Our target was a bacterial Tm-1-like ATP-binding domain-containing protein, or possibly one domain of it. The site combined the edge of a beta sheet, the helices flanking it and several neighbouring loops.

Here is the target sequence: MTSGVPDKYKNRLLYAWNENVTLMRTTPEENEELGRILAEKANQSKGPVAIFLPLQGISELDAPDRDFWWPEADQALFDAIKKNTKSEIPIIELDCNINDPLFARAVTDKLLEFLQNEEK

We started from this 68-residue minibinder: SDREVAVAFSSAEGSDDGDDKLRNRSPFLRLRRNPDGKYTFTVSDSDDFDFDDKVIDRVRDLLNKRLQ

Predicted structure:
């Protein structure tokens, strides 16, 4: 049921999250822009920064066998990040979904590693 | 050191109830040691939303355990 969605979006991948929110999957073109924006923000960082890429999906719905699984759109995002990020900023690819506990653990470990290096 | 460290990742899904939500889905998780010795963890460059951000909650929980 797409009631309430503007006509310009009715052919998009949509998911009724709850009674007040319908989610819409980002396209490869939108993801390319989002990746460029993320890279630009990372490039402006004054301290240590790393970027983590979840190869098995960027949201709960963007997982194999889920409604928004769209590898081409994910790849557009990842390629834009790699293309536009300064070479000194590590880009770490993890073969898991963003919501896998291993992803959060890797992110936490990197934050703590960076912080410890600042204390030397 | 008052330098701030960061990790970023893209977590992007749009919403039809606001036209800017697609463009602000690039959260930076930032950690800083304050002059008083305490730590500040913030999520920046992203709007607050609760659709599916288990990763941020998990990182916050892990940091709280590790940093007291």
């Amino acid at each position: 049921m797409t009631s309430g969605v503007p006509d310009k979006y009715k052919n998009r991948l949509l998911y009724a999250w709850n009674e007040n929110v319908t989610l819409m999957r980002t396209t490869p073109e939108e993801n390319e822009e989002l990746g460029r924006i993320l890279a630009e923000k990372a490039n402006q960082s004054k301290g240590p920064v790393a970027i983590f890429l979840p190869l098995q999906g960027i949201s709960e719905l963007d997982a194999p066998d889920r409604d928004f699984w769209w590898p081409e759109a994910d790849q557009a995002l990842f390629d834009a990040i790699k293309k536009n990020t300064k070479s000194e900023i590590p880009i770490i690819e993890l073969d898991c979904n963003i919501n896998d506990p291993l992803f959060a653990r890797a992110v936490t470990d990197k934050l703590l590693e960076f912080l410890q290096n600042e204390e030397k | 050191s008052d330098r701030e460290v960061a990790v970023a990742f893209s977590s992007a899904e749009g919403s039809d109830d606001g036209d800017d939500k697609l463009r602000n889905r690039s959260p930076f998780l930032r950690l800083r040691r304050n002059p008083d010795g305490k730590y500040t963890f913030t999520v920046s460059d992203s709007d607050d939303f609760d659709f599916d951000d288990k990763v941020i909650d998990r990182v916050r929980d892990l940091l709280n355990k590790r940093l007291q």

The binder's first strand paired, backbone to backbone, with target P48, A50 and F52. Its helix laid V55, V59, L62, L63 and L67 along the target helix bearing A104, T108 and L112, while a long binder loop reached out to target T22 and M24.

Every structure and outcome here came from computational prediction, and none was confirmed by experiment. Each design put substitutions into the best sequence so far, which we'll call the template. Substitutions always refer to the binder.

## Design 1: V7A/L62I

V7A/L62I was predicted to bind worse than the starting template. Binder V7, on the first strand, had nestled among target F52, V107, K110 and L111, whereas alanine met only F103. On the binder helix, isoleucine kept the leucine's contact with target T108. Lost hydrophobic packing at position 7 was a plausible cause, though the substitutions weren't tested apart.

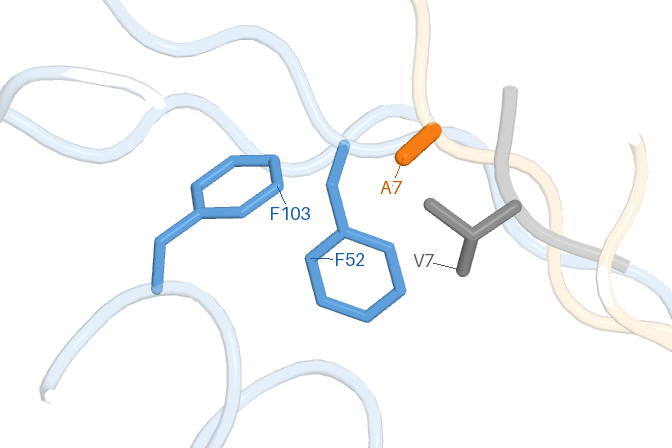
V7A beside target F52 and F103, with the old binder overlaid on the new pose, the old side chain gray, the new one orange and target residues blue. The close-ups each come from a single predicted structure, whose polar contacts are dashed; the text counts only contacts that most of the models share.

## Design 2: F28E/D52T

F28E/D52T was also expected to hurt. On the binder's second strand, F28 had rested against target K41 and A42, and glutamate retained only K41. Loop residue D52 had hydrogen-bonded to target N99 and the E60 backbone, while threonine leaned on W17 and L23 instead. Binder D53 took over the bond to N99, but apparently that did not make up for the losses.

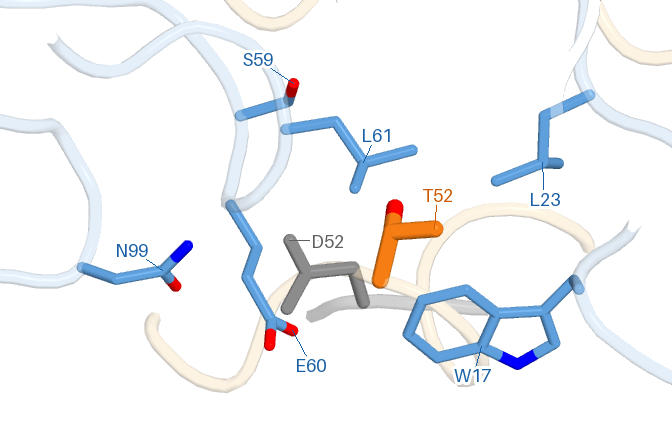
D52T among target W17, L23, E60 and N99.

## Design 3: L31I/F41M

With L31I/F41M, predicted binding became far worse. Position 31, on the second strand, still touched target L111 and L115, while position 41, on the third, lost a marginal contact with L111. Elsewhere, binder A6 and D52 lost hydrogen bonds to the backbones of target A50 and E60, respectively. Perhaps altered packing within the binder disturbed the strand pairing.

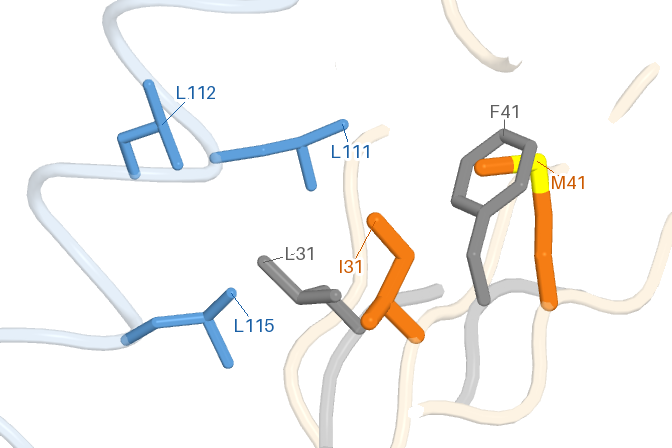
L31I/F41M next to target L111, L112 and L115.

## Design 4: R3A/L22K

R3A/L22K left predicted binding about the same. Near the binder's N terminus, alanine exchanged the arginine's salt bridge to target E118 for contact with F114. In the long loop, lysine let go of target E30. Binder E4 gained a backbone hydrogen bond with target A50, so gains may have balanced losses. The template stayed as it was.

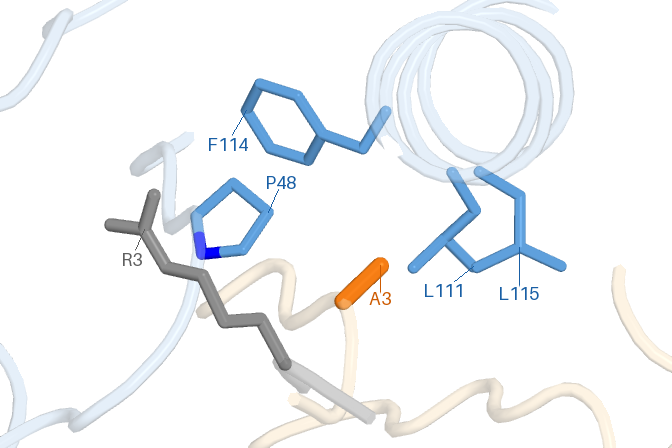
R3A near target P48, F114 and L115, with the old binder overlaid on the new pose.

## Design 5: A12T/L62V

A12T/L62V was predicted to bind worse. Binder A12, in the long loop, had only grazed the target, whereas threonine met target M24 and T26 and hydrogen-bonded to the M24 backbone. Valine at position 62 still reached target T108. The contacts didn't explain the decline, a reminder that an added hydrogen bond guarantees nothing.

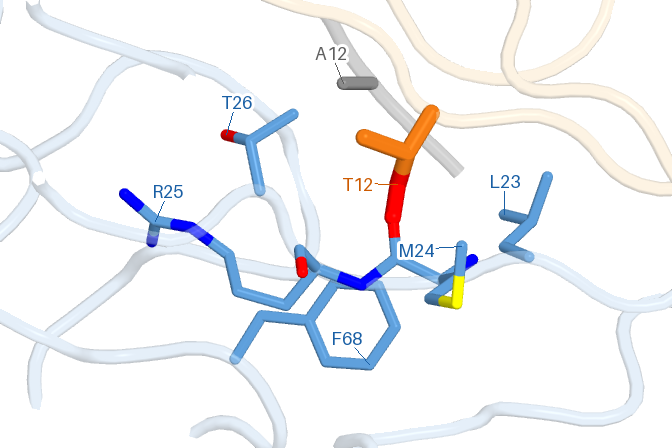
A12T beside target M24 and T26, with the old binder superimposed on the new pose.

## Design 6: A12S/D16A

A12S/D16A was expected to help, and it became the template. Serine's small hydroxyl group hydrogen-bonded to target T26 and N31, where alanine had offered no polar group. Further along the loop, A16 preserved the backbone bond to target T22 and added contact with target V5, a natural partner for a methyl group. Either substitution, or both, could have supplied the gain.

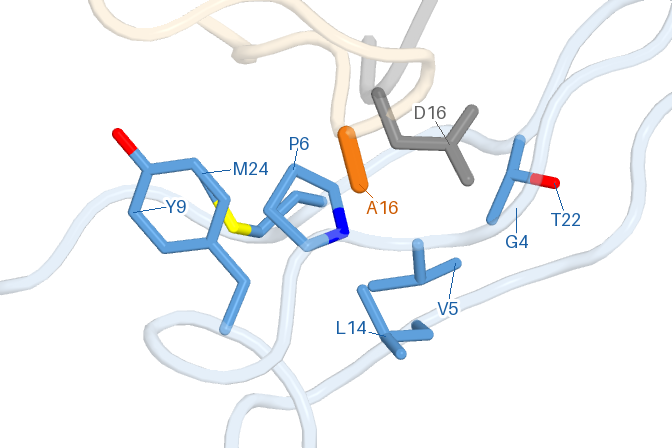
D16A among target V5, Y9, T22 and M24.

## Design 7: G14A/D52M

Against this new template, G14A/D52M made little difference to predicted binding. Binder G14 had formed a backbone hydrogen bond with target M24; alanine bonded to T22 instead and touched target V5. Position 52, by now peripheral, went from brushing target W17 to brushing E60. The long loop seemed to have traded one attachment for another, and neither substitution was kept.

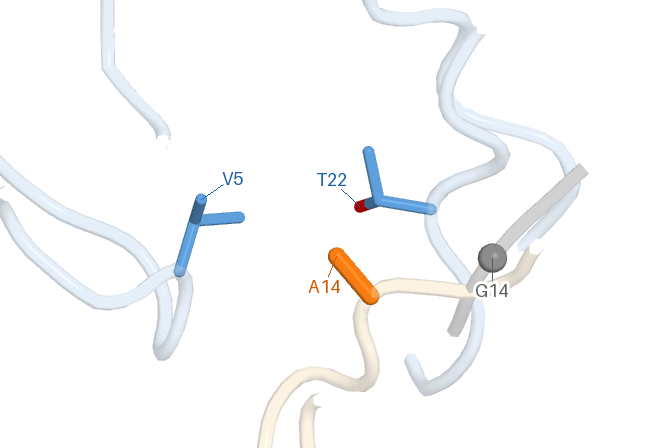
G14A with target V5 and T22, the old binder laid over the new pose.

## Design 8: A6S/D50F

A6S/D50F was predicted to bind about as well as the template, which stayed in place. Serine maintained the first strand's backbone bonds to target P48 and A50 and added contact with V49. At loop position 50, phenylalanine settled against target L23, where aspartate had only skimmed the nearby surface. Even with a new salt bridge from binder D20 to target K8, no clear benefit emerged.

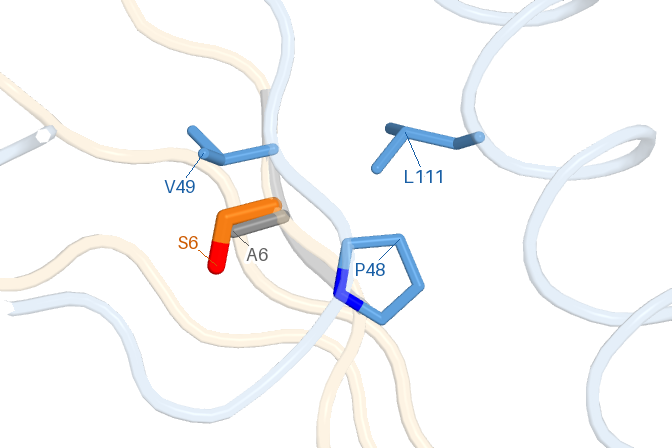
A6S alongside target P48, V49 and L111.

## Design 9: D17W/F51M

D17W/F51M was expected neither to help nor to hurt, and wasn't carried forward. Binder D17 had lacked a stable partner, whereas tryptophan spread across target V5, P6, Y9, T22 and M24. In the other contacting loop, methionine kept the phenylalanine's partners, target W17 and L23. Why so much added contact brought no gain was unclear.

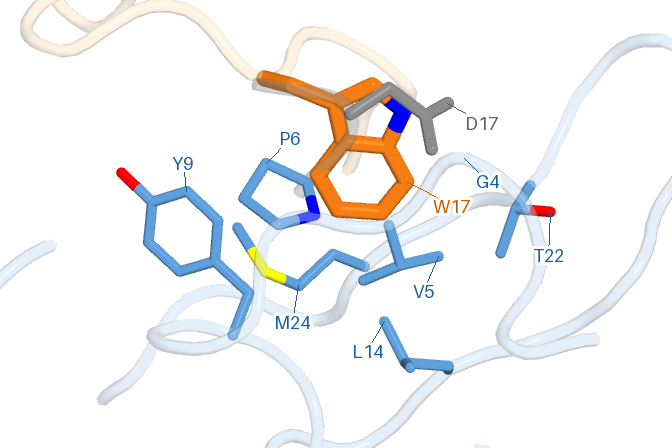
D17W against target V5, P6, Y9, T22 and M24, with the old binder overlaid on the new pose.

## Design 10: S11G/E13R

Predicted binding also held steady with S11G/E13R, so the template remained. These loop substitutions removed the hydrogen bonds from binder S11 to the target I58 backbone and from binder E13 to target S59, leaving only glancing contacts. Meanwhile, binder D20 formed a salt bridge with target K8, and binder K54 a backbone hydrogen bond to target N99, which may have compensated.

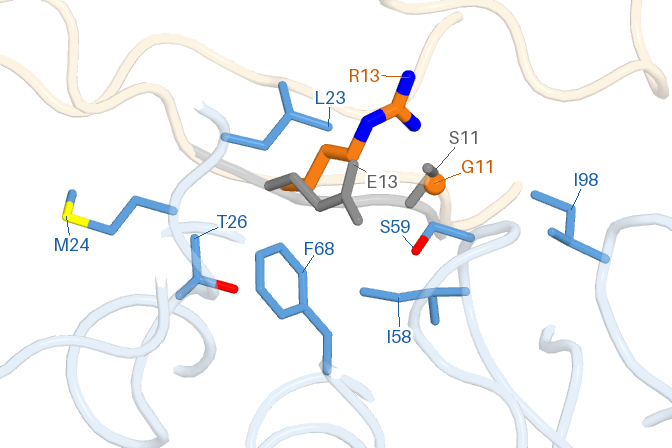
S11G/E13R near target M24, I58, S59 and F68.

## Design 11: D17E/R32M

D17E/R32M was expected to hurt. Glutamate in the long loop came just within reach of target N20, and methionine on the second strand lost the arginine's faint contact with target L115. Target L34 also switched partners, from binder L22 to N24. Such small shifts offered no clear explanation.

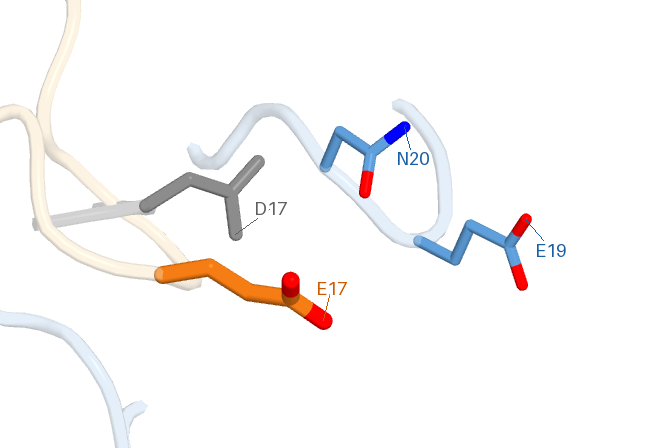
D17E near target E19 and N20, with the old binder superimposed on the new pose.

## Design 12: V59E/L63Q

V59E/L63Q was predicted to bind far worse. In the template's helix, V59 had sat against target A104 and V107, and L63 against target T108 and L112. The variant could not be placed reliably, so there were no new contacts to interpret. Burying a charge and an amide on this largely nonpolar face was probably costly, since both prefer water.

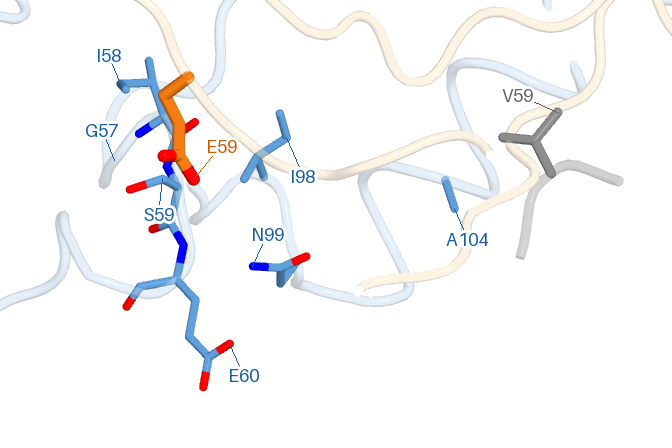
V59E, laid onto the template's pose, near target I58, I98, N99 and A104.

## Design 13: R32D/L63R

R32D/L63R was likewise expected to hurt badly. Again, the position of the binder became uncertain. Binder R32 had made only passing contact with target L115, whereas L63 had fitted against target T108 and L112. That made a charged arginine at position 63 the likelier culprit, although an effect of the charge reversal at position 32 couldn't be excluded.

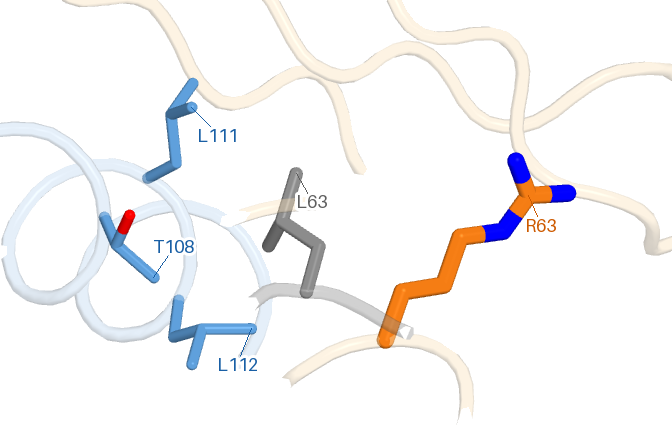
L63R, laid onto the template's pose, beside target T108, L111 and L112.

## Design 14: E13V/L63P

For E13V/L63P, the prediction was much worse binding. Valine gave up the loop's hydrogen bond to target S59 and only brushed F68. Proline still touched target T108, but both it and binder L67 lost target L112. Proline lacks a backbone amide hydrogen and may have distorted the helix. Every replacement of L63 had now accompanied a large decline, though always alongside another substitution.

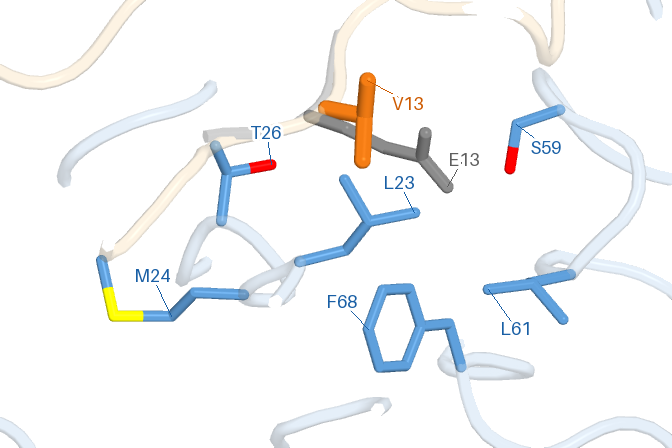
E13V among target M24, T26, S59 and F68.

## Design 15: S26R/R58L

S26R/R58L was predicted to bind worse. Binder S26, in the long loop, had touched target L38; arginine met L34 instead and brought its positive charge close to target K41. On the binder helix, leucine kept target A104 but lost the arginine's contact with P101 and its hydrogen bond to the N99 backbone. Both repulsion and that missing bond could have contributed.

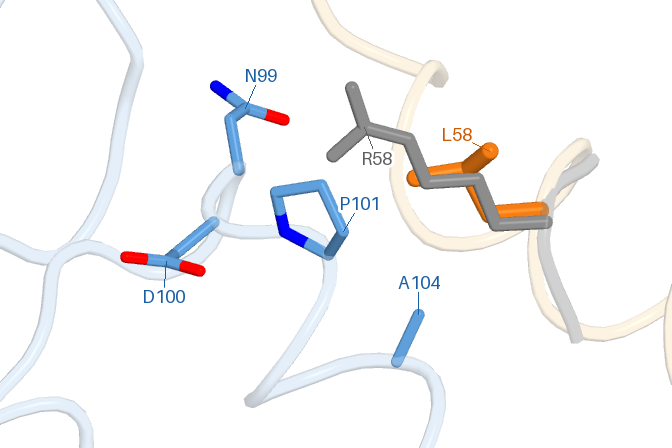
R58L facing target N99, P101 and A104.

## Design 16: A6S/S10A

A6S/S10A was predicted to bind better, and both substitutions entered the template. The first strand kept its backbone pairing, with serine adding contact to target V49. Alanine at position 10 reached target F78 as well as L77, nonpolar neighbours that plausibly suited it better than serine. Binder A16 also gained target Y9. Since A6S had appeared in the neutral design 8, S10A was a tempting explanation, but neither was tested alone.

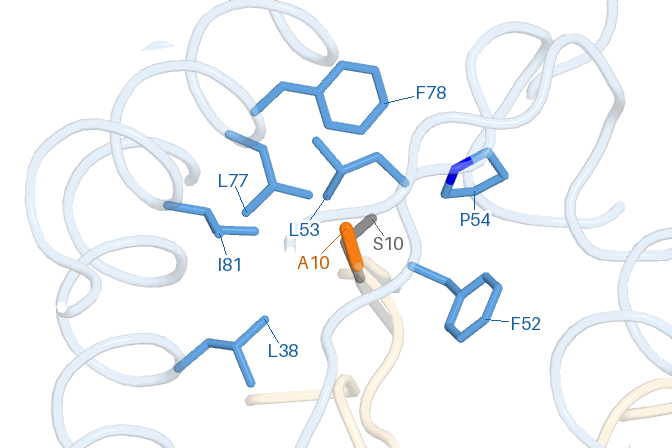
S10A surrounded by target F52, L77, F78 and I81.

## Design 17: D17S/K54R

D17S/K54R brought no real change in predicted binding and wasn't adopted. In this template, binder D17 lay against target V21 and T22; serine lost that packing but retained the hydrogen bond to the T22 backbone. On the helix, arginine replaced the lysine's slight contact with target N99 by a salt bridge to E60. The effects may have cancelled.

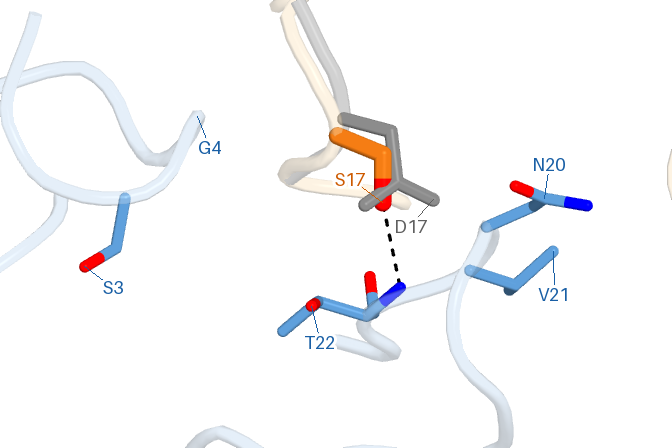
D17S beside target N20, V21 and T22.

## Design 18: L31V/D50E

L31V/D50E was expected to bind much like the template, which was retained. The smaller valine still reached target L111 and L115, while glutamate at loop position 50 lost only a marginal contact with target W17. Target E119 exchanged a salt bridge with binder R33 for a hydrogen bond with binder Y39. This suggested that beta branching at position 31 was not enough to explain design 3.

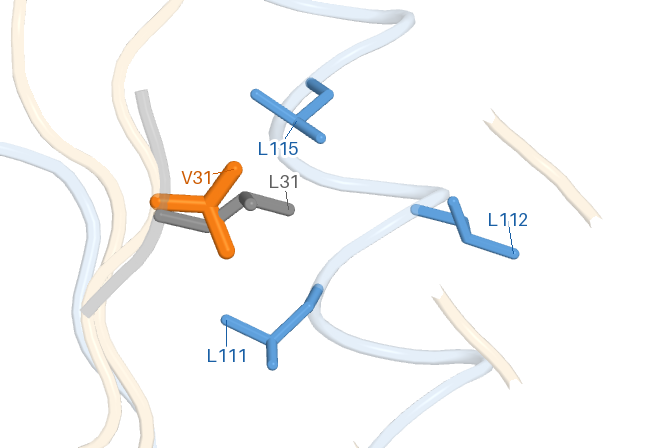
L31V next to target L111, L112 and L115.

## What the predictions favored

The best overall was design 16, which carried A6S/S10A/A12S/D16A and was predicted to bind better than the start, with a confidently modelled interface.

Here is its sequence: SDREVSVAFASSEGSADGDDKLRNRSPFLRLRRNPDGKYTFTVSDSDDFDFDDKVIDRVRDLLNKRLQ

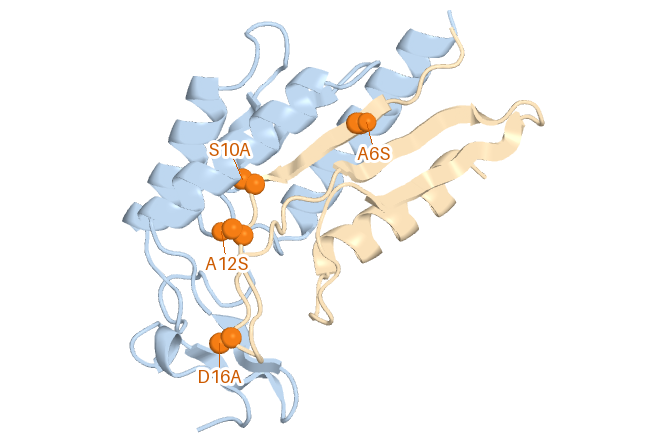
The whole final complex, with the target pale blue, the binder pale orange and the side chains that differ from the start as orange spheres.

So what did this target want from a binder? First, the predictions favored a strand paired with the backbone of target P48, A50 and F52. It carried hydrophobic side chains at binder positions 5, 7 and 9 and small ones at 6, 8 and 10, with A10 facing target L77 and F78. Nearby, aromatic binder F28 covered target K41 and A42, and leucine or valine at position 31 met target L111 and L115.

Second, they favored an intact helix with a nonpolar face, presenting binder V55, V59, L62, L63 and L67 to the target helix from F103 to L112. Along its edge, binder R58 bonded to the target N99 backbone and binder R66 paired with target D109. Third, they favored small residues in the long loop, with serine at position 12 bonding to target T26 and N31 and alanine at 16 against target V5 and Y9.

Because substitutions came in pairs, the warnings were inferences. The predictions argued most strongly against charged or polar residues at binder positions 59 and 63, proline at 63, and the L31I/F41M combination. They also discouraged shrinking binder V7, replacing L62 with a beta-branched residue and putting positive charge beside target K41. Large aromatic groups at loop positions 17 and 50 added contact without predicted benefit, while the favored designs used small side chains matched to the polarity of their surroundings.